Mutations at the interface between a minibinder and a bacterial DUF6265 protein

The binder covers a largely polar stretch of beta strands and connecting loops on the target, a bacterial DUF6265 domain-containing protein. All structures and binding outcomes here are computed predictions, not assay measurements.

Target sequence: MKTTFFLPGLLILTLSVSSKAQTLEDLNWMSGYWVSSEGGATLEELWMPASGGMMVGLNRSVYANGRSAFEYLRIAESDSSIVYLASPGGSVPVPFILKEVTDSKAVFENLEHDFPQRIIYSVSGDQLTARIEDESGAKGQQWIWRKANFKP

Starting binder, 85 residues: MEYVLVQRLRDDVPLNDALDFLNEFFVRNADKFDVKGMRIEWWKTDDGLVIKVFFDADEIDEEFLSLSNPEMARYFKSVKLKRLR

Predicted structure:
Amino acid sequence: MKTTFFLPGLLILTLSVSSKAQTLEDLNWMSGYWVSSEGGATLEELWMPASGGMMVGLNRSVYANGRSAFEYLRIAESDSSIVYLASPGGSVPVPFILKEVTDSKAVFENLEHDFPQRIIYSVSGDQLTARIEDESGAKGQQWIWRKANFKP
Amino acid sequence: MEYVLVQRLRDDVPLNDALDFLNEFFVRNADKFDVKGMRIEWWKTDDGLVIKVFFDADEIDEEFLSLSNPEMARYFKSVKLKRLR
């Protein structure tokens, strides 16, 4: 099976580097402090930029009745993959593999999970959109946050 | 005030087109509605795809969020605005 790996000059590239190799830094547009208010609730999502092979995040929801919930979030390099790790309430994380990333969009999937099976982030200006959905996309939820400052 | 906009997607409209429209529409009109955030849920039913938009606003022109608005009618075959409080 010696396909001709380097037979034609143009084939040096075979394993050629994709100029679009995914790196964790490709997700740095997600970093920041993001806030949304709806139904008397304040929803917050924080992402630190990539460092040391990891982006660390937090989600906090503060409801109108004063109750709160949180979720630990991480996006981490693991072997040859980038993995989104969601830990609602600090639970054992559920992993989602990065399938697509652009300058403004990232898609993570776990088709073995019940729901969601896909997590999608996108950014436009100071707006962050997070979407979760099933494999078909016919069932889902989406939130829109705006970039904010930590200062009171 | 808390609101939900309950919509049914037209059969000939892709879901992602409707979601893109809703995102842009609410952002473009955020100062008009004093909207500070938005959550969308959707699922398939026997009568097509239902899309609910949850948002807060001070004052709402109900006709603006109805099929009387051509922008809404382009994507949805029914639109109901309900106040949750």

The binder's second strand pairs with a target strand, with M38, I40 and W42 making backbone hydrogen bonds to target I144, Q142 and G140, respectively. Binder R39 forms a salt bridge with target E38, and the first helix reaches target R131 and Q142. Each trial mutates the working design, the best so far, which is initially the starting binder. Residues belong to the binder unless assigned to the target.

In trial 1, variant E41H/F54M gives a loss in predicted affinity. On the second strand, H41 rests against target Q141 as the glutamate did. On the third, M54 only grazes target E38, against which the phenylalanine packed. K44 also loses its backbone hydrogen bond to target A138. Either mutation could be responsible.

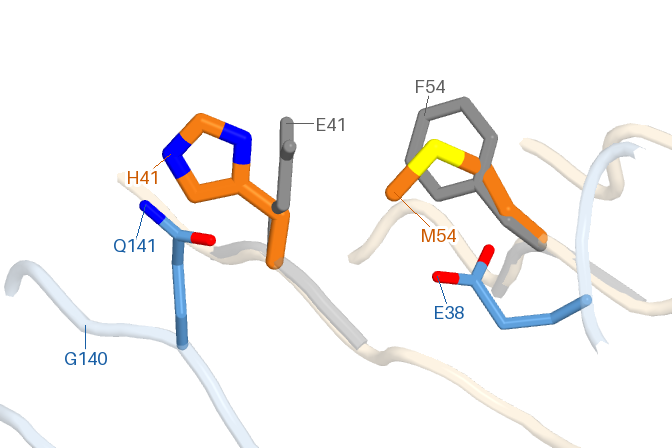
E41H/F54M near target E38, G140 and Q141, with old side chains in gray, new ones in orange and target residues in blue. Only one of the repeated predictions is pictured each time, with dashes for its possible hydrogen bonds; the description keeps to bonds found in a majority of the models.

In trial 2, the L19Q/F54K variant's predicted binding falls far short of the working design's. Q19, in the first helix, hydrogen-bonds to target R131, which leucine hardly reached. K54 makes little contact with target E38, however, and both the R39 salt bridge and the K44 backbone bond disappear. The added lysine may disturb the arrangement around that target glutamate.

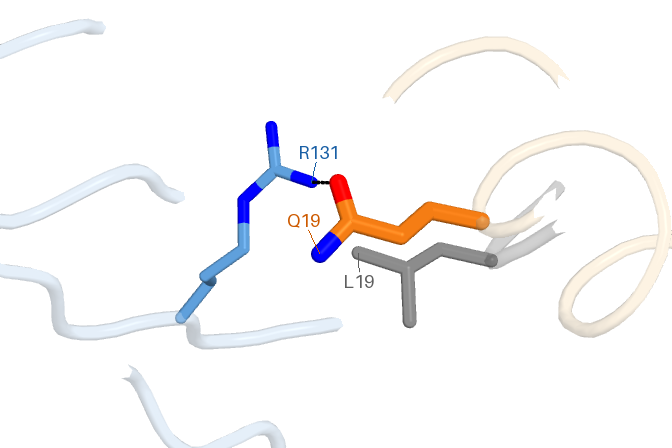
L19Q beside target R131.

In trial 3, predicted affinity for the E2N/K36T variant drops sharply. On the first strand, E2 lay against target G39, whereas N2 has no stable contact. Loop residue 36 remains marginal to the interface. F54 and D56 both lose their packing on target E38, suggesting a looser hold on this end of the site.

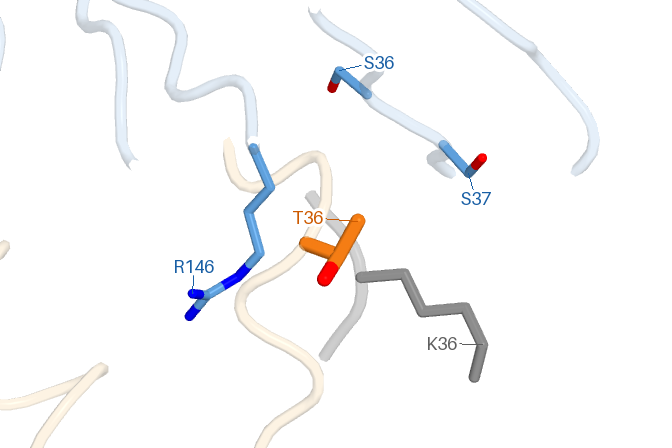
K36T near target S36, S37 and R146.

In trial 4, variant W42I/D56R brings a large predicted loss, and its binding mode cannot be modelled with confidence. W42 had spread across target R131 and A138 through Q142, a surface isoleucine is probably too small to cover. D56, on the third strand, had hydrogen-bonded to the backbone of target G39. Without a reliable structure, the cause remains uncertain.

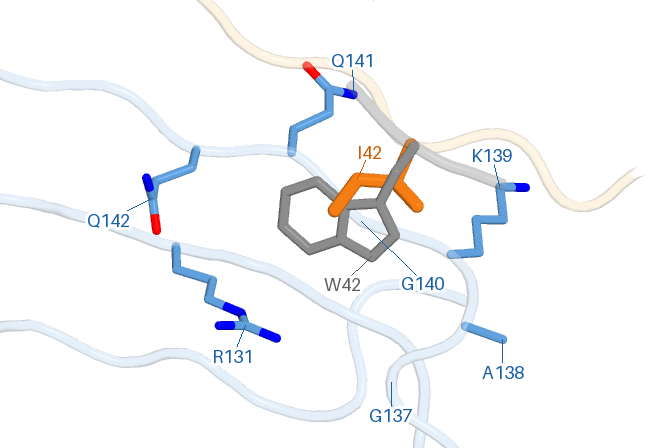
W42I, laid onto the earlier design's pose, with target R131 and G137 through Q142.

In trial 5, the M38A/L49F variant is predicted to outperform the working design. A38 retains both the backbone bond and the packing that methionine made with target I144. On the third strand, F49 packs against target A138, which leucine only brushed, while W42 gives up that contact. V27 and R39 gain contacts with target Q127 and Q141, respectively. A smaller residue at 38 may let the strands settle together, although its effect is not isolated. This variant becomes the working design.

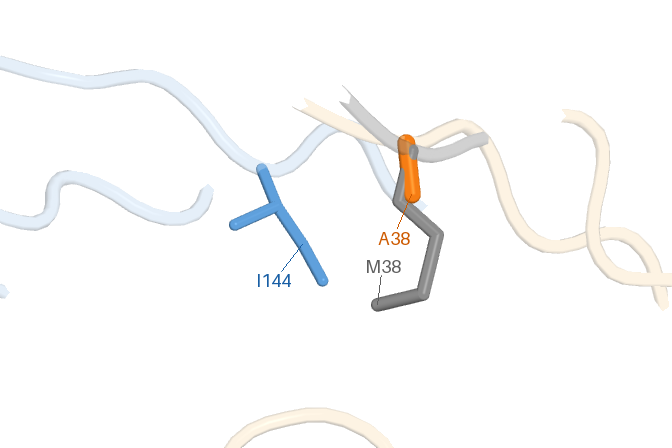
M38A beside target I144.

In trial 6, predicted affinity for the L19K/A38S variant goes down steeply. K19 gains a salt bridge to target E133 but brings its positive charge close to target R131, which loses its hydrogen bond from N16. S38 keeps the backbone pairing with target I144 but no longer packs against it. Charge repulsion and lost nonpolar contact are both plausible causes.

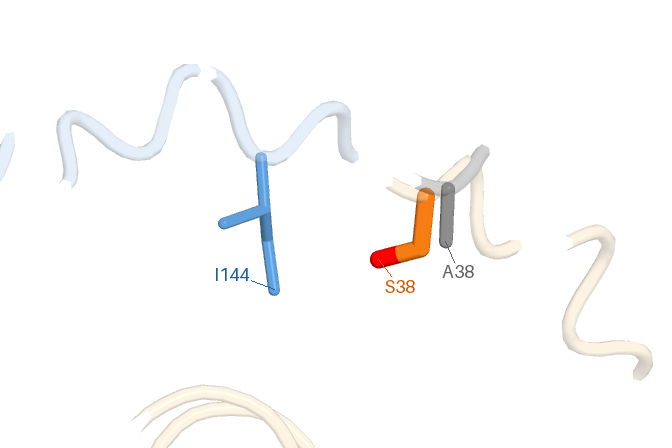
A38S beside target I144.

In trial 7, variant E2D/N23Q yields a predicted affinity loss. The shorter D2 still hydrogen-bonds to the backbone of target G40 but no longer packs on that residue. In the first helix, Q23 keeps the asparagine's bond to target Q142 and adds one to target T129. These contacts do not clearly explain the decline.

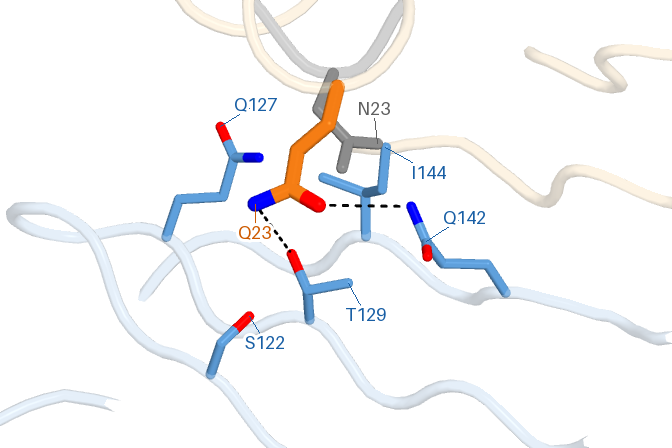
N23Q among target S122, Q127, T129, Q142 and I144.

In trial 8, the S68E/R83E variant's predicted binding roughly parallels that of the working design. Neither position, in a loop and the fourth strand respectively, contacts the target consistently before or after mutation, which probably explains the tolerance. The mutations are not retained.

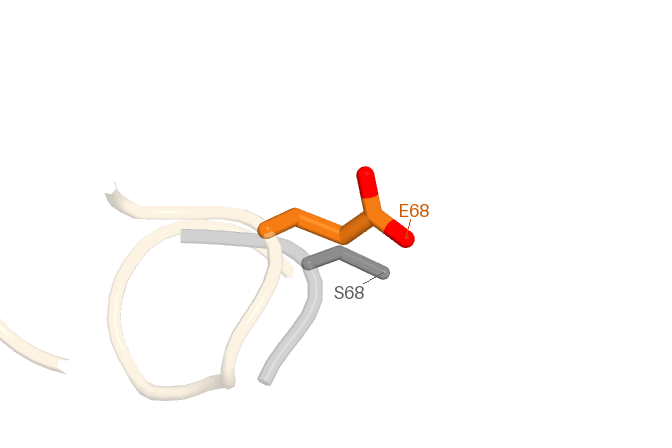
S68E, with no target residue close enough to be drawn.

In trial 9, predicted affinity for the K36E/A38Q variant goes down. Residue 36 stays peripheral. Q38 packs on target I144 but lacks the backbone hydrogen bond that alanine made, and R39 loses its bond to target Q141. Weaker strand pairing is a likely contributor.

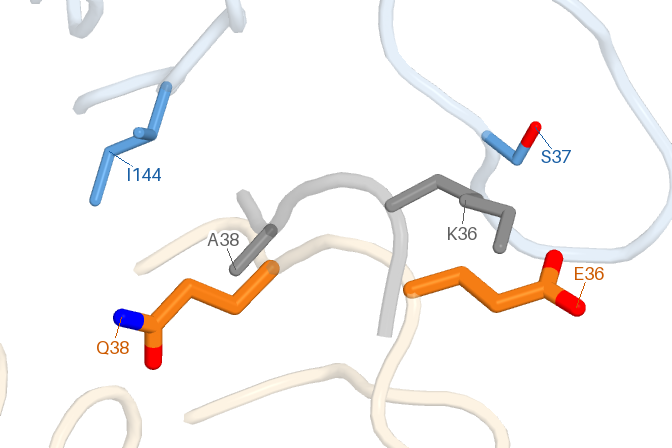
A38Q and K36E near target S37 and I144.

In trial 10, variant A30S/R39S shows a large loss in predicted affinity. Helix residue 30 only skims target R146 in either form. S39 still touches target E38 and W143, but the arginine's salt bridge and its hydrogen bond to target Q141 are gone. Removing the positive charge beside target E38 is the likelier cause.

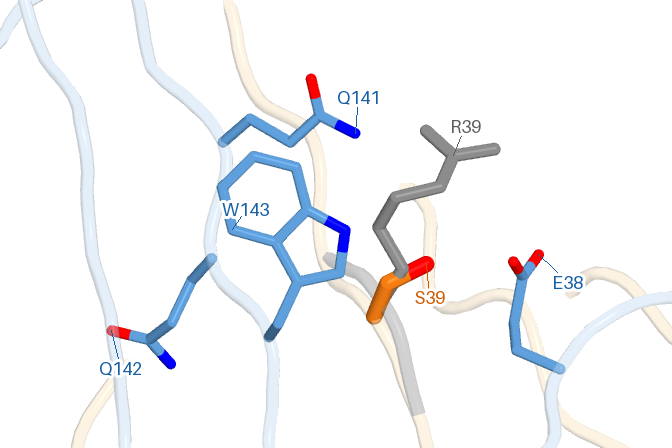
R39S with target E38, Q141, Q142 and W143.

In trial 11, the N23L/R39E variant is predicted to underperform the working design by a wide margin, and no reliable bound arrangement emerges. Leucine cannot reproduce the side-chain hydrogen bond from N23 to target Q142, and glutamate would be expected to repel target E38. Both explanations are tentative.

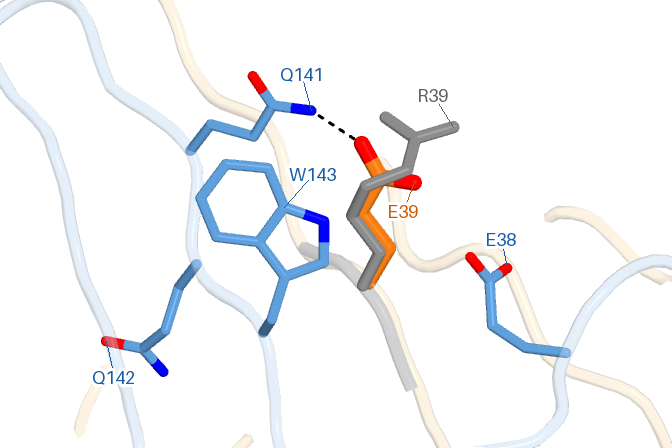
R39E with target E38, Q141, Q142 and W143.

In trial 12, predicted affinity for the R39E/I40L variant falls markedly. L40 preserves the backbone bond to target Q142 and adds packing on target I144. E39 keeps the arginine's packing and its hydrogen bond to target Q141, but like charges now meet at target E38 in place of the salt bridge. This points to charge as the problem.

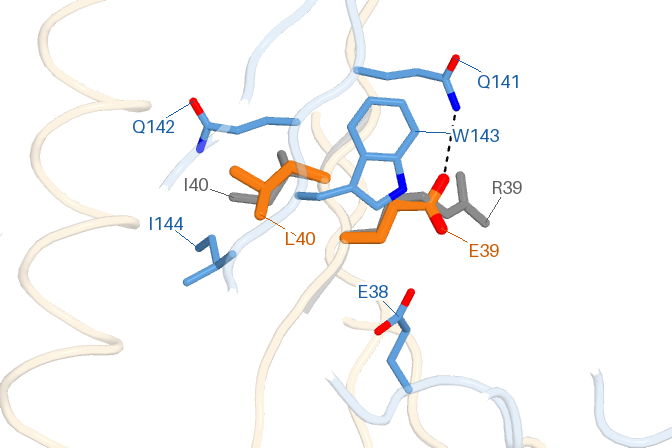
R39E/I40L with target E38 and Q141 through I144.

In trial 13, variant R39K/F54G is near parity in predicted affinity. K39 packs on target E38 and W143 without the arginine's salt bridge or hydrogen bond, and G54 gives up most contact with target E38. Set against the serine and glutamate variants, this suggests that a long, positive side chain at 39 matters more than a particular bond. The ring at 54 appears dispensable here, so its removal alone may not explain trials 1 and 2. The working design is unchanged.

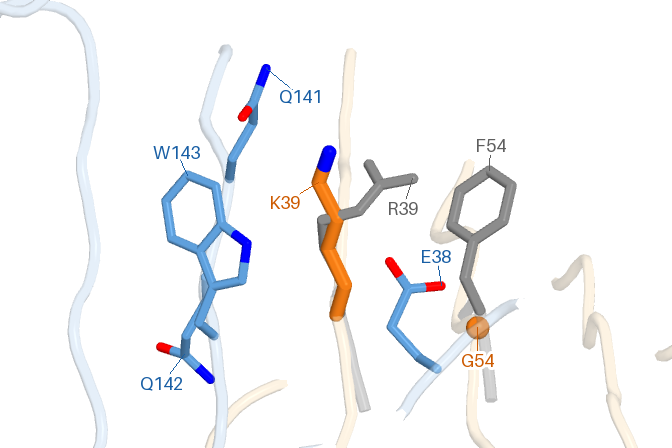
R39K/F54G with target E38, Q141, Q142 and W143.

In trial 14, the I40V/F49T variant's predicted binding about matches the working design's. V40 keeps the backbone bond to target Q142 and also packs against it, while T49 loses contact with target A138. Either the F49 contact contributes little, or new packing by V40 and by F26, on target I144, compensates. Neither mutation is kept.

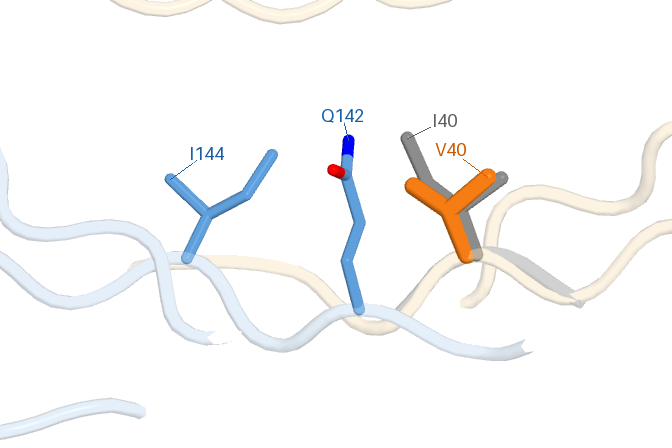
I40V beside target Q142 and I144.

In trial 15, predicted affinity for the D34G/E41D variant goes up. Loop residue 34 has no lasting target contact in either form. D41 packs on target Q141 as glutamate did and also hydrogen-bonds to it, while R39 loses its bond to that residue. The backbone of A38 gains a bond to target S36. The shorter acid may meet the glutamine's amide better, though glycine could also help by relaxing the loop. This variant becomes the working design.

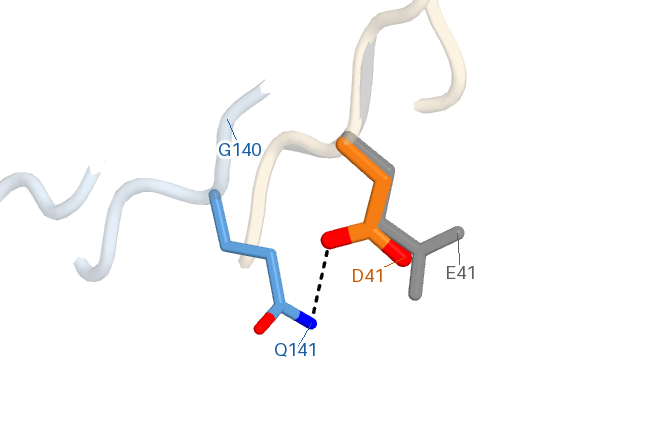
E41D beside target G140 and Q141.

In trial 16, variant E2P/A38N gives a predicted loss in affinity. P2 still touches target G39 but loses the glutamate's packing and hydrogen bond at target G40. N38 retains alanine's contacts with target S36 and I144. The contacts therefore implicate position 2, although a cost from the larger, polar N38 cannot be excluded.

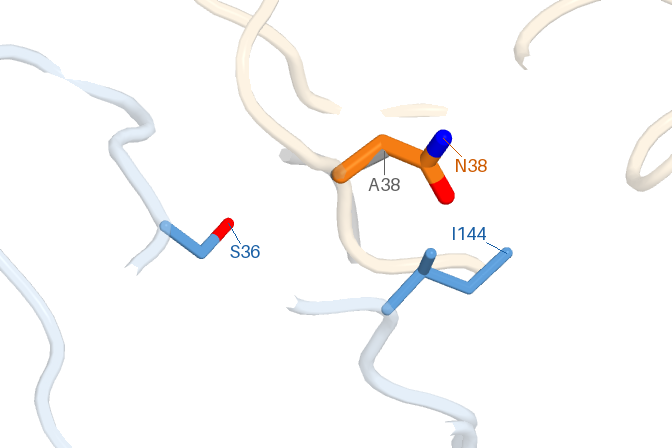
A38N near target S36 and I144.

The best design overall is that of trial 15, which carries D34G/M38A/E41D/L49F. It is predicted to bind better than the starting binder, and its interface is modelled with confidence.

Final binder: MEYVLVQRLRDDVPLNDALDFLNEFFVRNADKFGVKGARIDWWKTDDGFVIKVFFDADEIDEEFLSLSNPEMARYFKSVKLKRLR

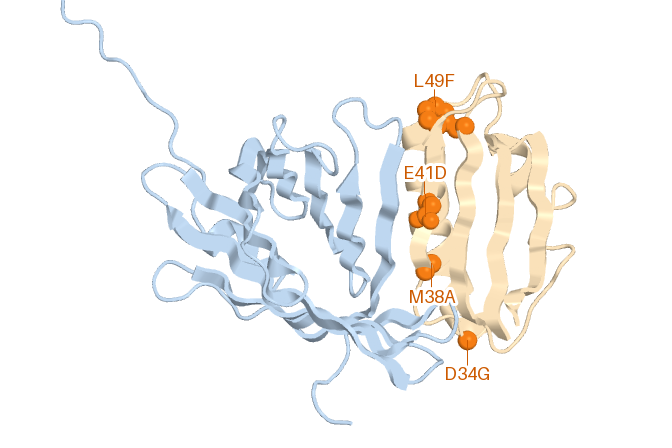
The final complex, with the target in pale blue, the binder in pale orange and side chains that differ from the start as orange spheres.

The predictions favor a binder whose positions 38, 40 and 42 pair through their backbones with target I144, Q142 and G140. Along this strand they favor a small nonpolar alanine at 38, arginine or lysine at 39 beside target E38, isoleucine or valine at 40, aspartate at 41 facing target Q141, and a broad tryptophan at 42. Around it, the best design keeps E2 and D56 at the target's G39–G40 loop, and N16 and N23 hydrogen-bonded to target R131 and Q142. Positions 49, 54, 68 and 83 tolerate at least some substitution.

The predictions disfavor removing or reversing the positive charge at 39, polar residues at 38, lysine or glutamine at 19 near target R131, and replacement of E2. Because every trial pairs mutations, these preferences for individual positions remain inferences.